Designing a minibinder against the sulfur carrier protein ThiS

The target was ThiS from a Brevibacterium species, a small sulfur carrier protein of thiamine biosynthesis.

Target sequence: MTRSASTPRAAHSPSIVLNGERRELTTSSALDLVAEVTGRQLHSDGTPADGGRLGIAVAVDGEVIRRGMWSDFTLSDGHTVDIVTAVQGG

The starting design was an 85-residue minibinder: PLIVKLPGDEDEEYELVDIKEKNGLIFYSLKDEDGELIIAVAQIKDDYLHSYYDDENGEQISFTEPVKPDELEEELYLFLPEANQ

Computed backbone of the complex, before any changes:
């Protein structure tokens, strides 16, 4: 085990624009990012663990990422990500 | 309240509770007949409306249909932000 060895990519920390704000990219899949941002517990297919309807949509670079593809969608440096949660007016 | 129908779900009415536009996409917050919130996404591209949402069984639904101005009735304004008047 090496303590000081790091991947050469560490010289440039990847980042994304999430909902209009730049942040460090700390997850690899859209699914993981959605779970982190929303605090929701999600199955691997993106369905909510609580069994209710999903009120979350994800778009990357202006293109919708379907829920079933969230786990397979790899986020990359420079992606513009929009995670939109349905809002109740009251 | 604005009541809408989603393409491919002609038997259920939704209450439109919010509209948000970002990066060429329109996000609709909708309340179903049981009071649960969903989100539908629409994009108008090259005179076609592209719509995406999850149905009540969690199945992902997508539709593409032509946009015709004379067919834009009040019950079909998923891509018209009527609430912004």

The site on ThiS centered on small and nonpolar residues, including G55, I56, A57, V64, V84 and A86. Around them lay the charged R53, R66, R67 and D82, and the tail running through V87, Q88 and G89. The binder met this surface mainly with its strands.

All structures were models, and every effect on binding came from computation rather than experiment. Each trial made one or more substitutions in the best design so far and was compared with it.

Trial 1. I38N/I39L changed neighboring binder residues: I38 rested against target R53, and I39 against target G55, I56, A57, V84 and A86. The modeled complex suggested that the pair loosened binding. Both new side chains kept those partners, but target R53 lost its packing with binder E36 and its backbone hydrogen bond with binder D54. The fit around R53 may have suffered, though this trial could not apportion the blame.

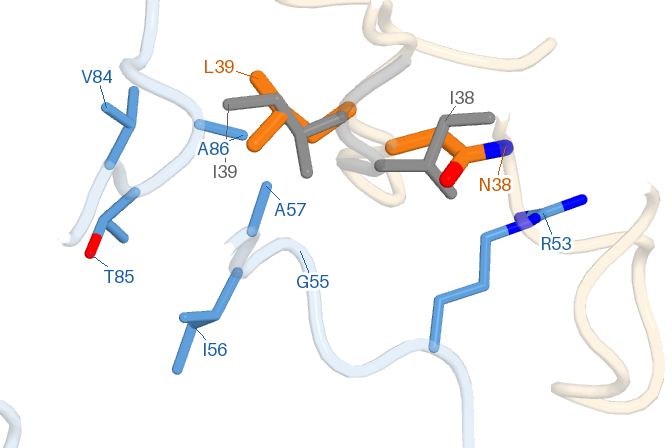
Close-up of I38N/I39L near target R53, G55, A57 and A86, with old side chains gray, new ones orange and target residues blue. Throughout, dashed lines are the polar contacts of just the one model drawn; the text counts only contacts that most of the models share.

Trial 2. L37G removed a binder side chain that lay along target A86, V87 and Q88. It neither helped nor hurt predicted binding. The glycine made a backbone hydrogen bond to target Q88, and binder K31 bonded to the backbone of target G89. These polar contacts with the tail plausibly made up for the lost packing. The leucine was kept.

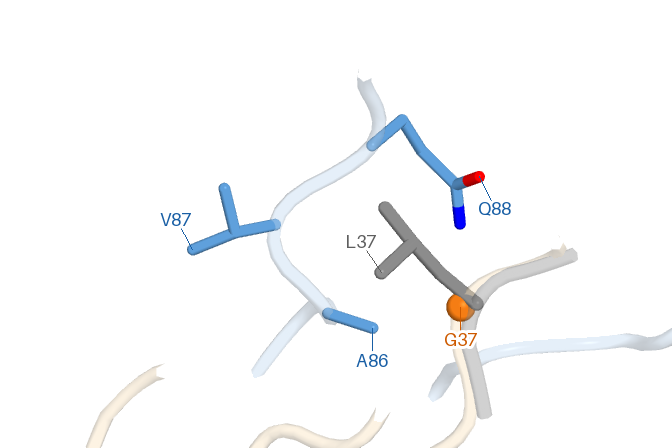
L37G beside target A86, V87 and Q88.

Trial 3. S29G removed a binder serine that touched target A86 and hydrogen-bonded to the backbone of target V87. Predicted binding got worse. The glycine only grazed A86, and binder D18 came away from V87. A looser hold on the start of the tail was the likely cost, despite a new bond from binder K20 to the backbone of target T85.

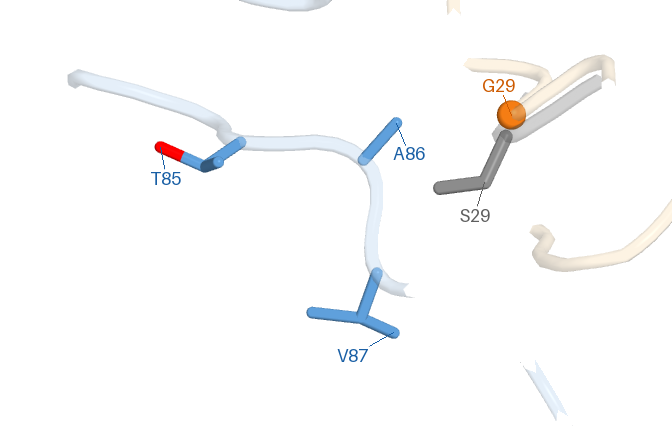
S29G with target T85, A86 and V87.

Trial 4. I39Y put an aromatic ring where the binder's isoleucine met target G55, I56, A57, V84 and A86. The model suggested much looser binding. The pose shifted, the tyrosine retained only G55 and A86, and binder D18 and S29 lost their hold on the tail. Tyrosine was probably too bulky for a place where the two proteins approached so closely.

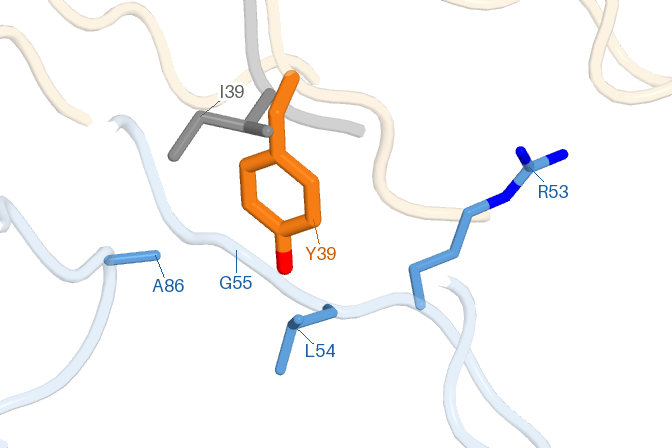
I39Y near target R53, L54, G55 and A86, with the old binder laid onto the new pose.

Trial 5. K22I replaced a binder lysine that leaned on target D82. Computed binding showed no clear gain or loss, and the lysine stayed. Isoleucine leaned on the same aspartate. The lysine had made no salt bridge there, which may explain why its charge was dispensable.

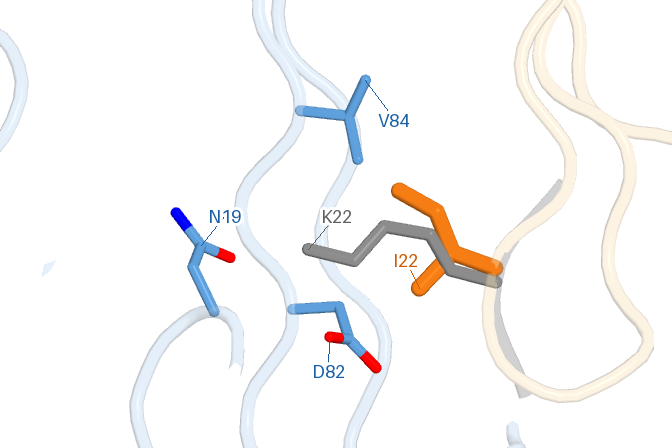
K22I with target N19, D82 and V84.

Trial 6. Q60K replaced a binder glutamine that lay against target R66 and R67 and hydrogen-bonded to the backbone of target G68. Binding was predicted to weaken. The lysine kept only the R66 contact, placing its positive charge close to the arginine's. Repulsion and the lost hydrogen bond probably both contributed.

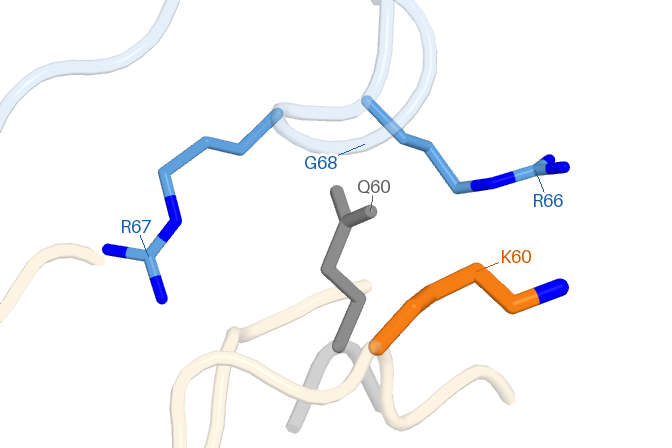
Q60K beside target R66, R67 and G68.

Trial 7. L37I moved the side-chain branch nearer the backbone in the binder residue touching target A86, V87 and Q88. The modeled complex pointed to looser binding. Isoleucine reached only A86, and binder S29 and D18 lost their tail contacts. Since glycine had been tolerated here, the trouble seemed to be a disturbed tail with no replacement hydrogen bonds.

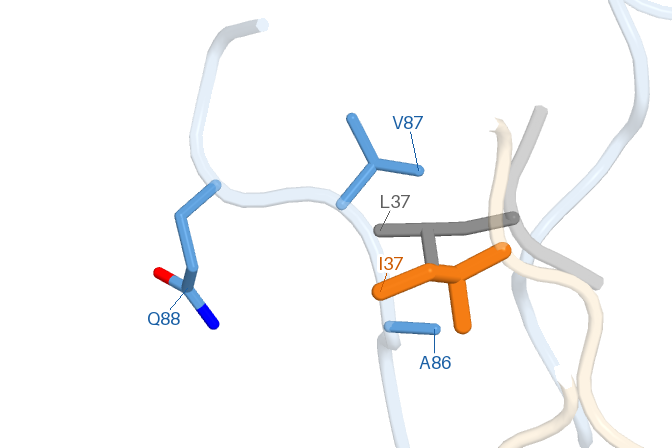
L37I with target A86, V87 and Q88.

Trial 8. E36A shortened a binder glutamate that touched target R53 and hydrogen-bonded to its backbone. It made little difference to computed binding and was not adopted. Alanine still touched R53 without the hydrogen bond, suggesting that this bond contributed little.

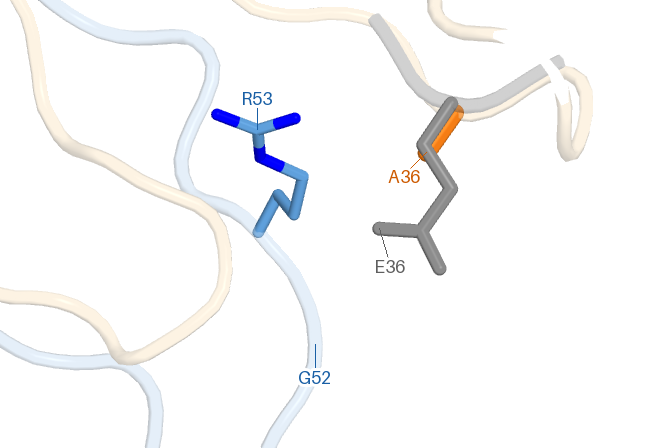
E36A near target G52 and R53.

Trial 9. L37I/E56S changed binder L37, which contacted target A86, V87 and Q88, and binder E56, a loop residue that brushed target R53. Predicted binding stayed about where it was, so neither was kept. Isoleucine again reached only A86, and binder S29 again lost the tail, but this time binder D18 held on to V87. Comparison with trial 7 suggested that E56S offset the penalty, though the serine's faint contact with R53 did not explain how.

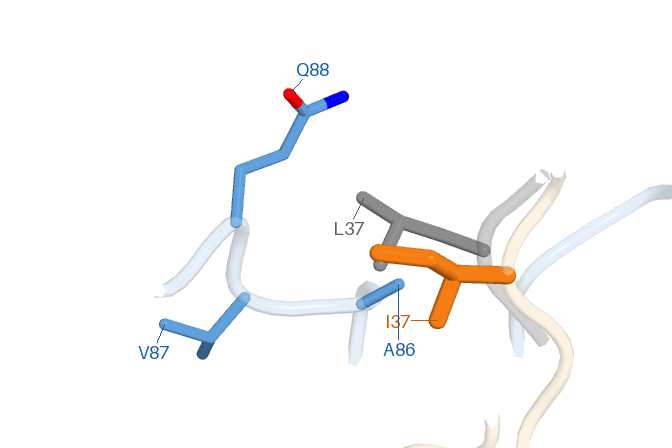
The L37I substitution beside target A86, V87 and Q88.

Trial 10. I39L, on its own, altered the binder residue seated on target G55, I56, A57, V84 and A86. The model indicated weaker binding. Leucine kept the same partners, and only the packing of binder Q60 on target R67 disappeared. The contacts explained little, but isoleucine's shape may have fitted better, and side chains branched near the backbone generally suit strands.

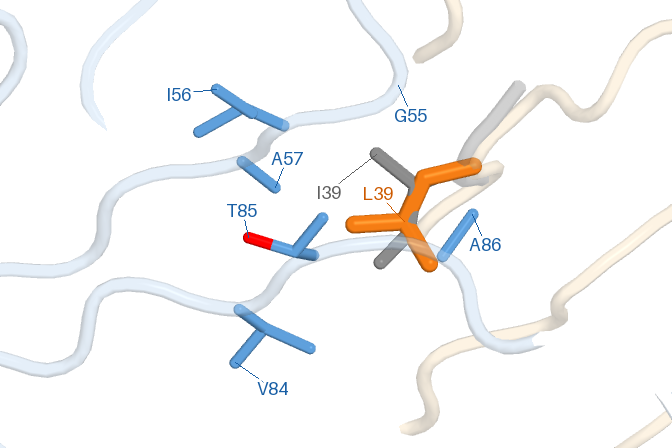
I39L among target G55, I56, A57, V84 and A86.

Trial 11. L25N placed a polar side chain where the binder's leucine touched target G62 and V64. Predicted binding was neither helped nor harmed, and the starting design remained the best so far. Asparagine hydrogen-bonded to the backbone of G62, while binder K22 reached target V84. These gains apparently balanced the packing lost here and elsewhere.

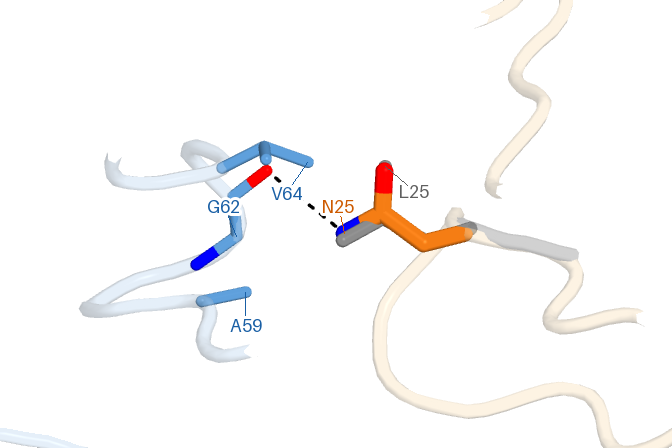
L25N with target A59, G62 and V64.

Trial 12. V17L/N23R lengthened binder V17, which skimmed target V87 and G89, and binder N23, which hydrogen-bonded to target D82. Predicted binding got better, and this became the best design so far. Leucine settled against target Q88, while arginine lay on target T80 and formed a salt bridge with D82, although binder L37 lost V87. Charge pairing and a longer reach toward the tail were both plausible causes, but neither substitution was tested alone.

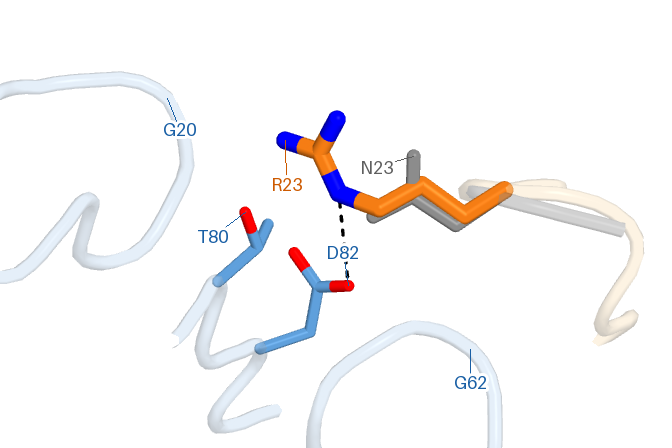
N23R near target G20, G62, T80 and D82.

Trial 13. I39L was made in the design carrying V17L/N23R, where binder I39 still covered target G55, I56, A57, V84 and A86. The modeled complex again suggested looser binding. Leucine kept those contacts, while target R53 gained a salt bridge with binder E12 and lost packing with binder E36. The repeat in a new background strengthened the inference that side-chain shape mattered at position 39.

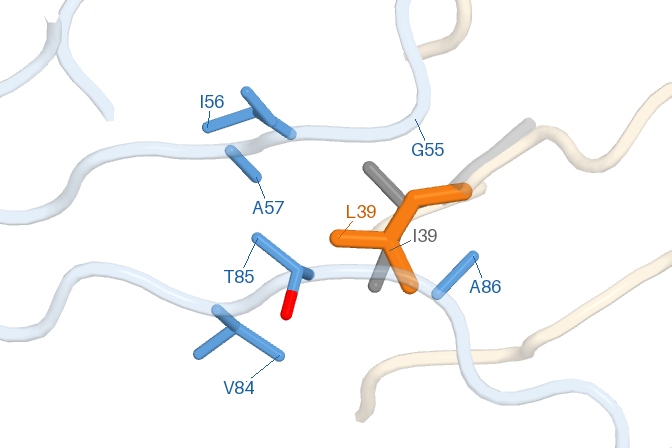
I39L with target G55, I56, A57, V84 and A86.

Trial 14. D54E extended a binder aspartate that made a backbone hydrogen bond to target R53 and lay against target R67 in a salt bridge. Computed binding was essentially unaffected, and the aspartate stayed. Glutamate preserved all of these interactions, suggesting that the site had room for either acid.

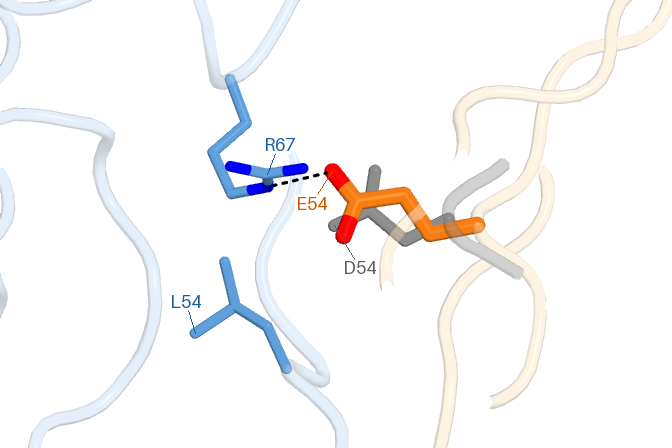
D54E beside target L54 and R67.

Trial 15. G58R added a long, positive side chain to a binder glycine that made a backbone hydrogen bond to target R67. Predicted binding worsened. That bond vanished, the arginine scarcely reached target R66, and binder D54 lost both its bond to target R53 and its salt bridge with R67. Bulk, charge or the loss of glycine's backbone freedom could have unsettled this region, and new contacts elsewhere did not appear to compensate.

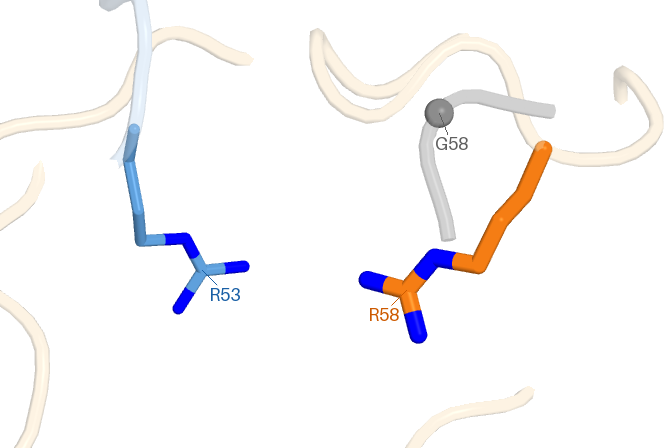
G58R with target R53, the old binder laid onto the new pose.

Trial 16. Q60E gave a negative charge to the binder position whose glutamine, in this design, touched target R66 and hydrogen-bonded to the backbone of target R67. The model suggested tighter binding, and the substitution was carried forward. Glutamate lay against both arginines and bonded to the backbones of R67 and G68, while binder E12 gained a salt bridge with target R53. Although E60 formed no salt bridge itself, the contrast with lysine suggested that an acid suited this positive patch.

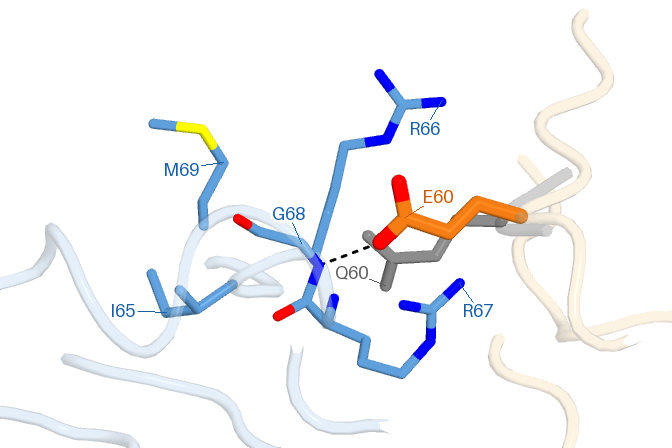
Q60E among target I65, R66, R67, G68 and M69.

Trial 17. L2Q/L37G changed binder L2, which had no lasting contact with the target, and binder L37, which by then rested only on target A86. The pair badly hurt predicted binding and was discarded. Glutamine made no stable contact, and glycine merely skirted target R53, G55 and A86, without the bond to Q88 seen in trial 2. Binder Y14 and E36 also lost hydrogen bonds to R53. Glycine may have gone uncompensated in this background, or L2Q may have acted indirectly; the two could not be separated.

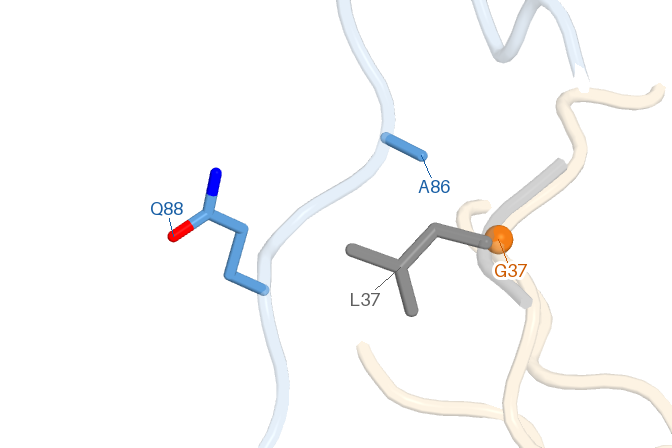
L37G near target A86 and Q88.

The best design overall carried V17L/N23R/Q60E. It was predicted to bind better than the start, with a confidently modeled interface.

Final sequence: PLIVKLPGDEDEEYELLDIKEKRGLIFYSLKDEDGELIIAVAQIKDDYLHSYYDDENGEEISFTEPVKPDELEEELYLFLPEANQ

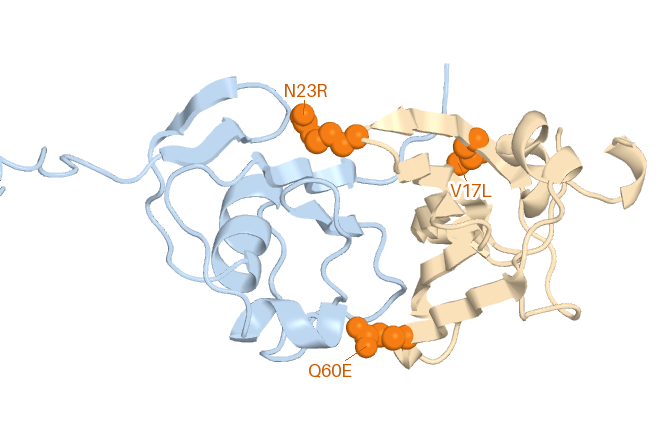
The whole final complex, with the target pale blue, the binder pale orange and the V17L/N23R/Q60E side chains as orange spheres.

At the center of the site, the predictions favored isoleucine at binder position 39, over target G55, I56, A57 and A86. Leucine was consistently worse and tyrosine far worse. Binder F27, V41 and Y52 supplied nearby packing but were never varied.

Along the target's tail, the predictions favored serine over glycine at binder position 29, and every variant that lost the contact between binder D18 and target V87 fared worse. Leucine was the safest choice at binder position 37, since glycine and isoleucine were each tolerated in only one setting.

Around the rim, the predictions favored complementary charge. Binder R23 facing target D82 helped as a pair with binder L17 against target Q88, while binder positions 22, 25 and 36 each tolerated the alternative tried. Near target R66 and R67, the preferred binder had glutamate at 60, either acid at 54 and glycine at 58, and avoided adding positive side chains.